The target is an RNA-binding S4 domain-containing protein from Verrucomicrobiota.

Target sequence: MRLDQWLWCVRLYKSRSIAVEAIRAGHVKIGDAETKPAREVHPGDVVHARVGDHVRVLKAIGAPRSRVSAREVPGFAEDLTPPPVPAPPPGLGEPMVARRPRGAGRPTKRERRQIDGLLGA

Starting binder sequence: SKEELLEELLADYAEERENYETFKRKVRRKERFGGEPMTDLEKDILKDQLAYRRDLERKIREVLQ

Predicted starting complex, target first:
């Protein structure tokens, strides 16, 4: 199964076209290497993918026949995503504008870059 | 439950219908006004999206029986 299909089938991206765009933009790596949409997915492949503001890490278990429900995904992809980095200490004067997660402290755009670097392959 | 399954299927169906129509419109506009023919990859994407939409429709009908 092609990487672009697999990413869509395991629900990492909402559509196959978005998966293709993400791969072409260099947001998806297998191991330490950037890859192509047509790359064949094999069991044991470790896929690092940027989805929004965070990086997901998935180990391929198998290739589903088609896009599966969320409850079926664990049969085809093992989620190895590291836990999020703790929020910065209070008193940094961090703006409360526009960024969620709900109920958690919000990193600055610079801190988001640092977090992405730590979570990247 | 059947109700939770139906809600999940209907949400997936609405999202996929919008994704398909958005992508199809983009590709056809590129072809019609840009002179760029639909690529084999674009044809394959549309085929996959349509097949998935039909599978969701079938599952929805099965739940509603």
């Amino acid at each position: 199964m092609r990487l672009d299909q697999w990413l869509w089938c395991v629900r990492l991206y909402k559509s196959r076209s978005i998966a293709v765009e993400a791969i072409r933009a260099g947001h998806v790596k297998i191991g330490d290497a950037e890859t192509k949409p047509a790359r064949e997915v094999h069991p044991g492949d470790v896929v690092h993918a940027r989805v929004g503001d965070h990086v997901r890490v998935l180990k391929a278990i198998g290739a589903p026949r088609s896009r599966v429900s969320a409850r079926e995904v664990p049969g085809f992809a093992e989620d190895l995503t590291p836990p999020p980095v703790p929020a910065p200490p209070p008193g940094l004067g961090e703006p409360m504008v526009a960024r969620r997660p709900r109920g958690a402290g919000r990193p600055t755009k610079r801190e988001r870059r640092q977090i992405d670097g730590l979570l990247g392959a | 439950s059947k109700e939770e399954l139906l809600e999940e299927l209907l949400a997936d169906y609405a999202e996929e219908r919008e994704n398909y129509e958005t992508f199809k419109r983009k590709v056809r506009r590129k072809e019609r006004f840009g002179g760029e023919p639909m690529t084999d990859l674009e044809k394959d994407i549309l085929k996959d999206q349509l097949a998935y939409r039909r599978d969701l429709e079938r599952k929805i009908r099965e739940v509603l029986q």

All structures and outcomes here are computed predictions, with nothing measured by experiment.

Round 1 tries I45R in the binder's second helix, where Ile45 rests against the target's Arg16 and Ser17. The predicted consequence for complex formation is a large loss. Arg45 hydrogen-bonds to Ser17, but the binder shifts, and its Asn19 and Phe23 lose their contacts. A long, positive side chain probably fits poorly beside Arg16. The starting design remains the current lead.

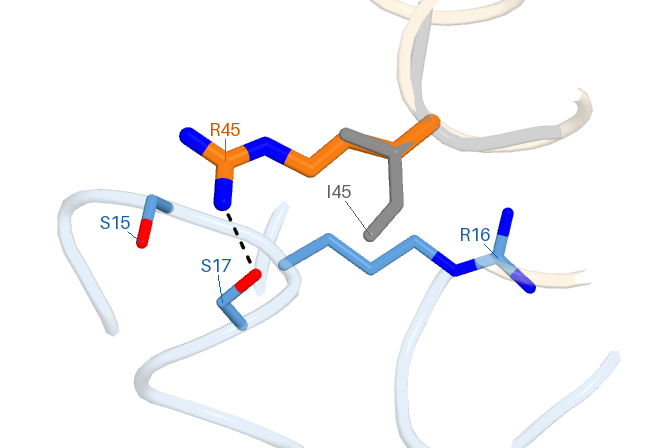
I45R near target Ser15, Arg16 and Ser17, with the old side chain gray, the new one orange and target residues blue. Dashes in these pictures mark polar contacts in a single prediction; the discussion ignores those that don't recur across predictions.

Round 2, D12Y/K26H, replaces two first-helix residues that form salt bridges, Asp12 with target Arg11 and Lys26 with target Glu21. This sequence is predicted to bind far more loosely than the current lead. No reliable pose emerges. Losing both charge pairs is a plausible cause, though their shares cannot be separated.

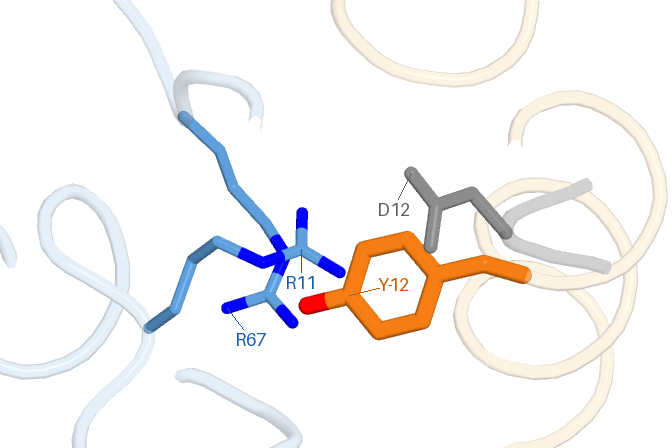
D12Y overlaid on the earlier pose, beside target Arg11 and Arg67.

Round 3 tests N19L/D44Y. Binder Asn19 hydrogen-bonds to the target's Lys14 backbone and touches Ser15, while binder Asp44 pairs with target Arg16. The variant is predicted to engage about as tightly as the current lead and, like any tie, is set aside. Leu19 lies against Lys14 and Ser15, and Tyr44 only grazes Arg16. In the shifted pose, binder Gln49 gains contacts that may offset the lost polar bonds.

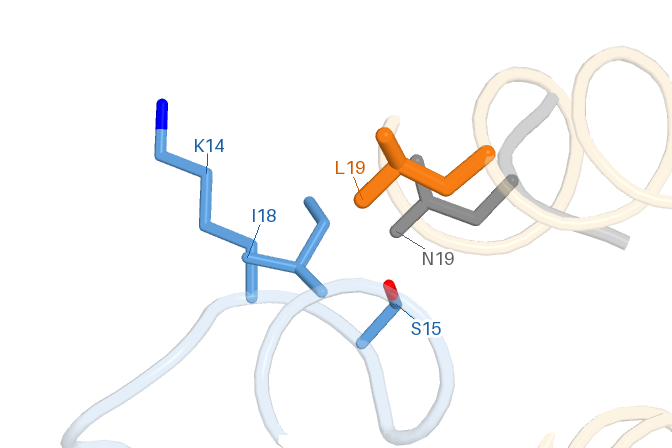
N19L among target Lys14, Ser15 and Ile18.

Round 4 brings L41E to the second helix, where Leu41 touches target Val20. Predicted binding holds. Glu41 forms a salt bridge with target Arg24, and binder Glu15 and Gln49 also gain contacts, apparently balancing the lost hydrophobic packing.

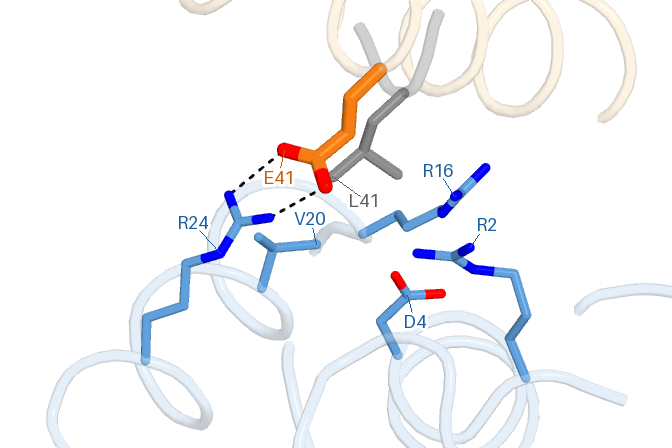
L41E with target Arg16, Val20 and Arg24.

Round 5 makes Q49E in the same helix, where Gln49 lightly brushes target Trp8 and Ser15. The result is likely a better binder and becomes the current lead. Glu49 settles against Trp8 and hydrogen-bonds to the backbone of target Arg16. A carboxylate accepts such bonds well, and its charge probably suits this positive neighborhood.

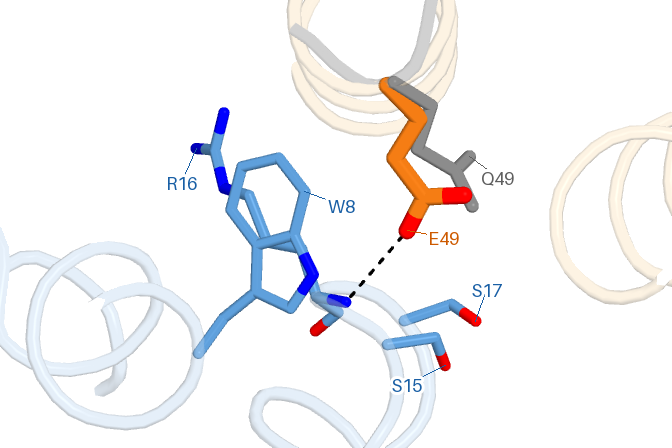
Q49E beside target Trp8, Ser15, Arg16 and Ser17.

Round 6 tries K24E at a first-helix position with no lasting target contact. The prediction shows essentially no difference in complex formation. Glu24 also finds no partner, which may explain why reversing the charge matters little.

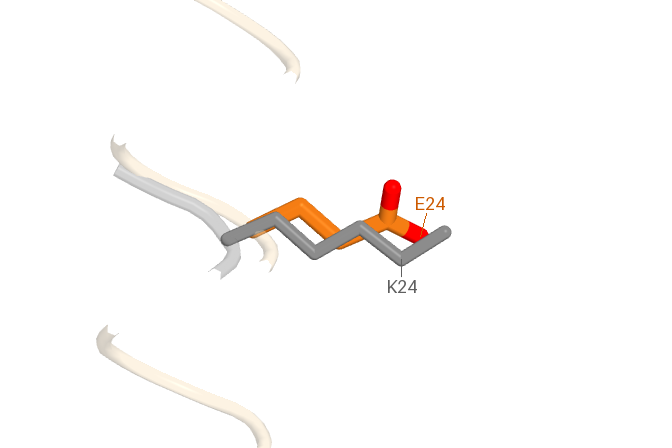
K24E, with no target residue close enough to draw.

Round 7, N19Y/F23T, alters binder Asn19, which meets target Lys14 and Ser15, and binder Phe23, which leans on target Ser17. The sequence containing both is predicted to bind far more loosely. It cannot be placed on the target with confidence, so contacts offer no explanation.

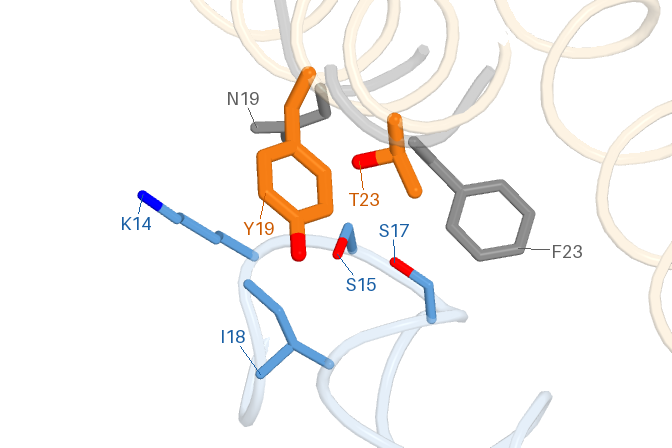
N19Y/F23T overlaid on the earlier pose, near target Lys14, Ser15, Ser17 and Ile18.

Round 8, F23W/Y52V, changes two binder aromatics: Phe23 at target Ser17, and Tyr52 against target Trp8 and Arg67. The binder bearing them is expected to engage much less tightly than the current lead. Trp23 still meets Ser17, but Val52 reaches only Trp8, and a shift separates binder Leu41 from target Val20. Either the larger ring or the shorter valine could be responsible.

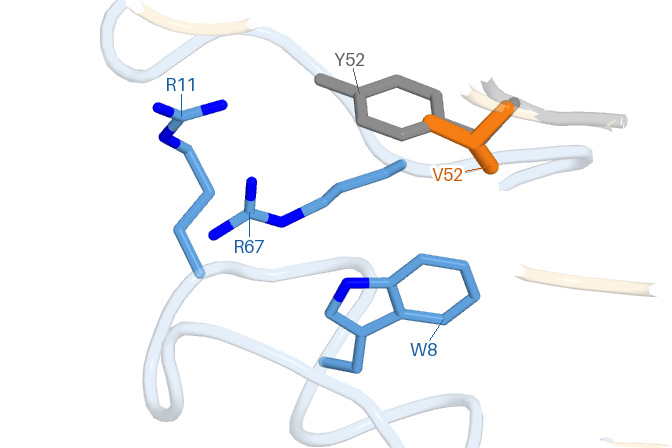
Y52V with target Trp8, Arg11 and Arg67.

Round 9 tests N19Y/I45E, replacing the asparagine at target Lys14 and Ser15 and the isoleucine at target Arg16 and Ser17. Predicted binding worsens. Tyr19 keeps only the Ser15 contact. Glu45 hydrogen-bonds to Ser17, but binder Phe23 and Lys26 lose their partners, and binder Glu49 loses its backbone bond. The new bonds seemingly do not repay those losses.

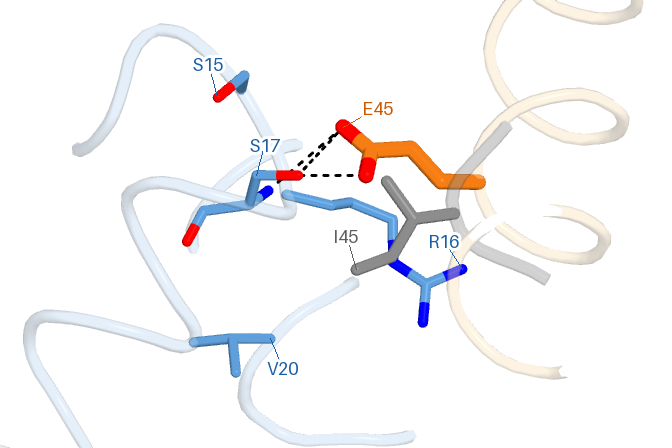
I45E near target Ser15, Arg16, Ser17 and Val20.

Round 10, Y52K, removes the ring lying against target Trp8 and Arg67. This is likely a poorer binder than the current lead. Lys52 touches both residues and adds a hydrogen bond to the Arg67 backbone, so contacts alone do not explain the drop. An aromatic ring may simply suit this spot better than another positive charge.

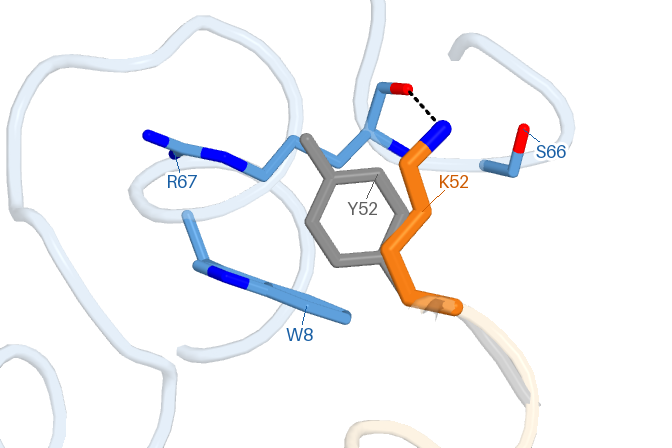
Y52K beside target Trp8, Ser66 and Arg67.

Round 11 makes E8D/F23P in the first helix, where Glu8 pairs with target Arg71 and Phe23 covers target Ser17. The computed consequence is a large loss in complex formation. Asp8 keeps the salt bridge, but Pro23 has no stable contact, and binder Asn19, Lys26 and Ile45 lose interactions. Proline lacks a backbone amide hydrogen and may distort the helix.

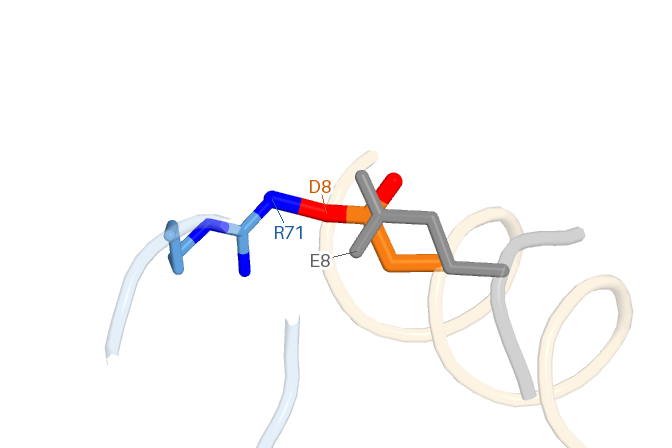
E8D next to target Arg71.

Round 12 tries R28E, at a first-helix arginine without a steady partner on the target. The sequence is predicted to bind with roughly unchanged tightness. Glu28 likewise stays out of the interface.

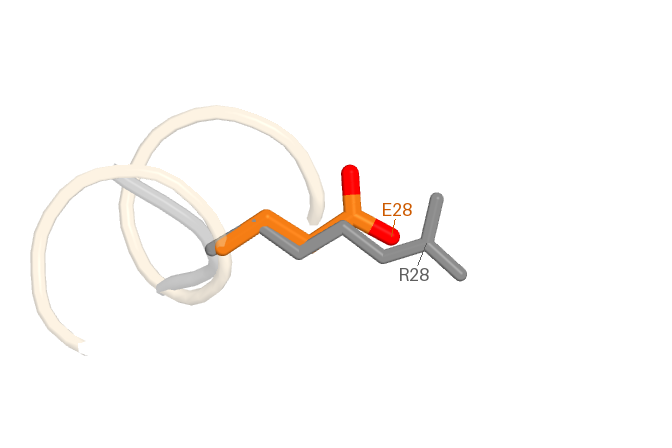
R28E, with no target residue within drawing range.

Round 13, E8W/E15W, replaces two first-helix glutamates paired with target Arg71 and Arg67, respectively. This binder is predicted to engage far less tightly than the current lead. The pose moves, bringing binder Trp8 to target Arg65 and binder Trp15 to target Arg16 and Val20, while binder Asn19, Leu41 and Glu49 lose contacts. Bulky neutral rings apparently cannot stand in for these salt bridges.

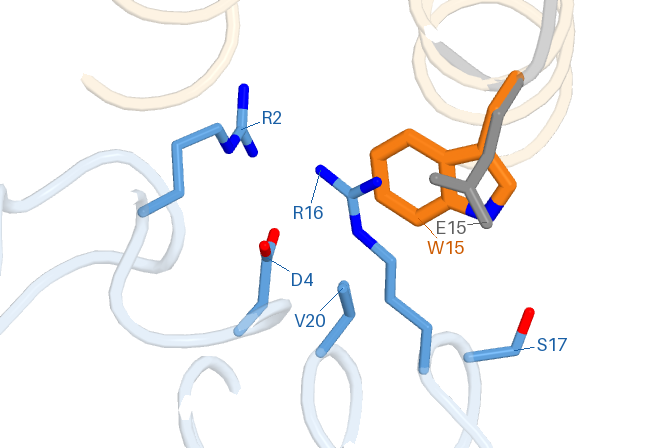
E15W with target Arg16, Ser17 and Val20.

Round 14 tests E8D alone, shortening the acid that pairs with target Arg71. Modelled binding holds, and Asp8 preserves the salt bridge. This points to proline as the likely cause of the loss in round 11.

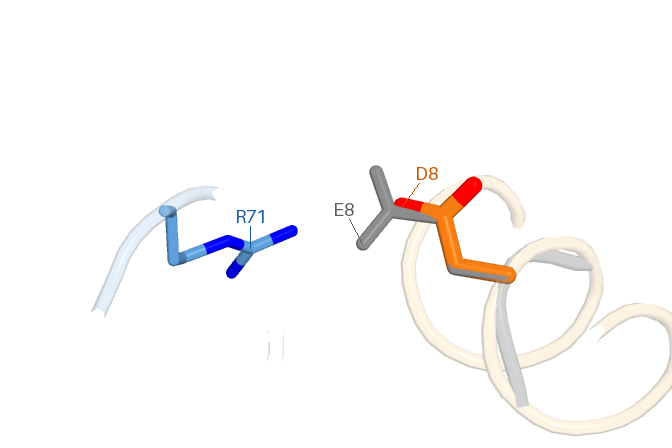
E8D and target Arg71, with the old binder overlaid on the new pose.

Round 15 introduces R53Q/D55L at two second-helix positions lacking persistent target contacts. The variant is likely a better binder and becomes the current lead. Gln53 remains unengaged and Leu55 only skims target Ser66, so the contacts explain little. Leucine favors helices more than aspartate does, which might help, but neither substitution can be credited alone.

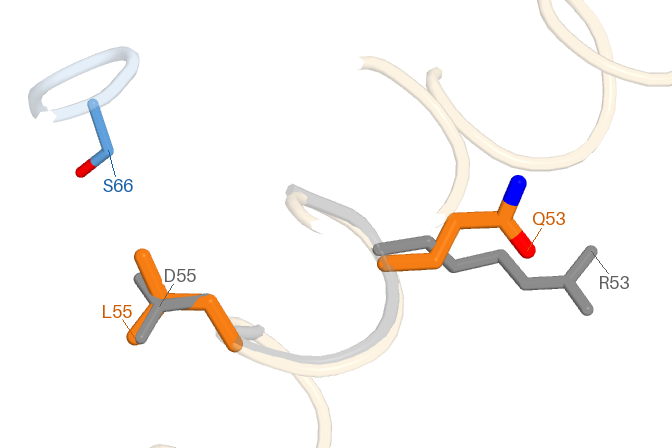
R53Q/D55L with target Ser66.

Round 16, T22D/F33E, places acids at two first-helix positions that have no steady hold on the target. No real difference in complex formation is predicted. Neither acid finds a partner, suggesting that extra negative charge alone offers little.

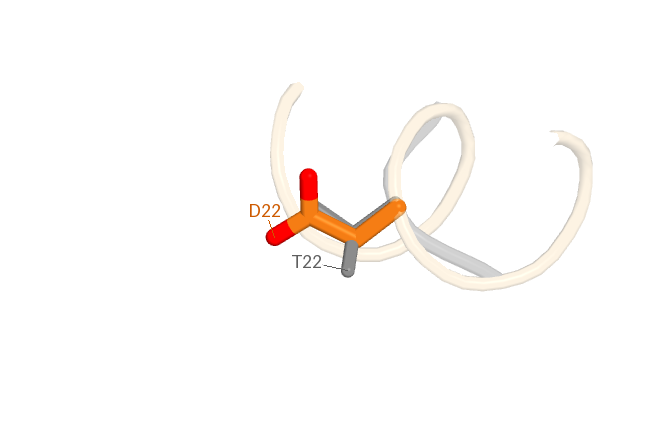
T22D, with no target residue near enough to show.

Round 17 tests K26N/E49Q. Binder Lys26 pairs with target Glu21, and binder Glu49 meets the target's Trp8 and Arg16 backbone. This sequence is predicted to bind more loosely than the current lead. Asn26 loses the salt bridge, whereas Gln49 keeps both contacts without the charge. Round 5 suggests that this charge matters, but both substitutions may contribute.

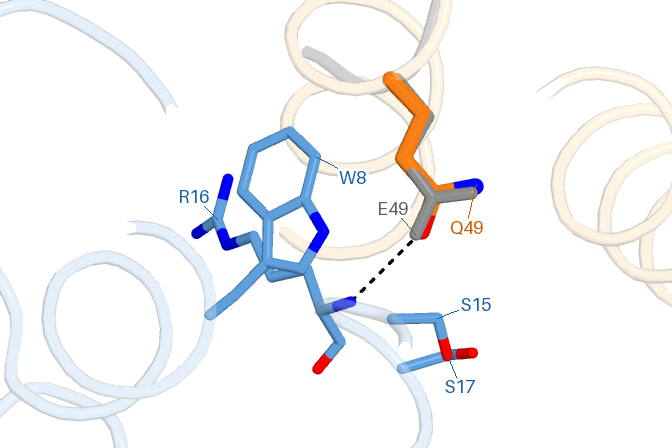
E49Q beside target Trp8, Ser15, Arg16 and Ser17.

The best design overall carries Q49E/R53Q/D55L. It has a confidently modelled interface and is predicted to bind better than the start.

Final binder sequence: SKEELLEELLADYAEERENYETFKRKVRRKERFGGEPMTDLEKDILKDELAYQRLLERKIREVLQ

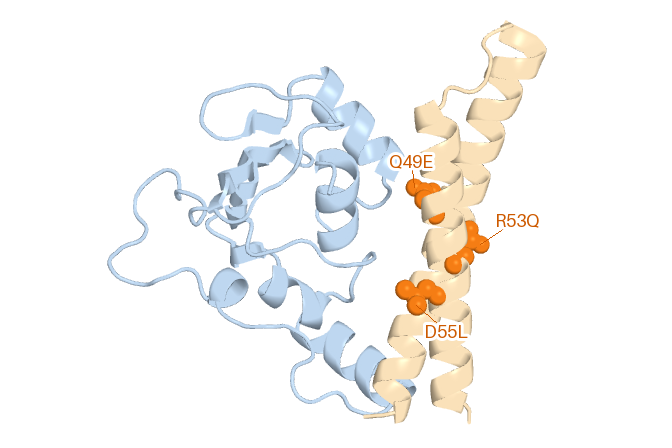
The final complex, with the target pale blue, the binder pale orange and Q49E/R53Q/D55L as orange spheres.

The predictions favor a binder whose acids sit directly opposite the target's arginines: Glu8 or Asp8 at Arg71, Asp12 at Arg11, and Asp44 and Asp48 at Arg16. At binder position 49, beside the target's Trp8 and Arg16 backbone, they prefer glutamate to glutamine. Binder Lys26 supplies the opposite pairing with target Glu21, and binder Asn19 bonds to the target's Lys14 backbone, though several of these polar residues are tested only in combination and Asp48 not at all.

For packing, they favor binder Phe23 and Ile45 around target Ser17, and the ring of binder Tyr52 against target Trp8 and Arg67. Binder position 41 accepts leucine or glutamate, and Gln53 and Leu55 are worth keeping together. Acids added away from the interface bring no predicted gain. The changes to avoid are positive side chains at binder positions 45 and 52, proline at 23, and combinations that trade the first helix's salt bridges for bulky rings.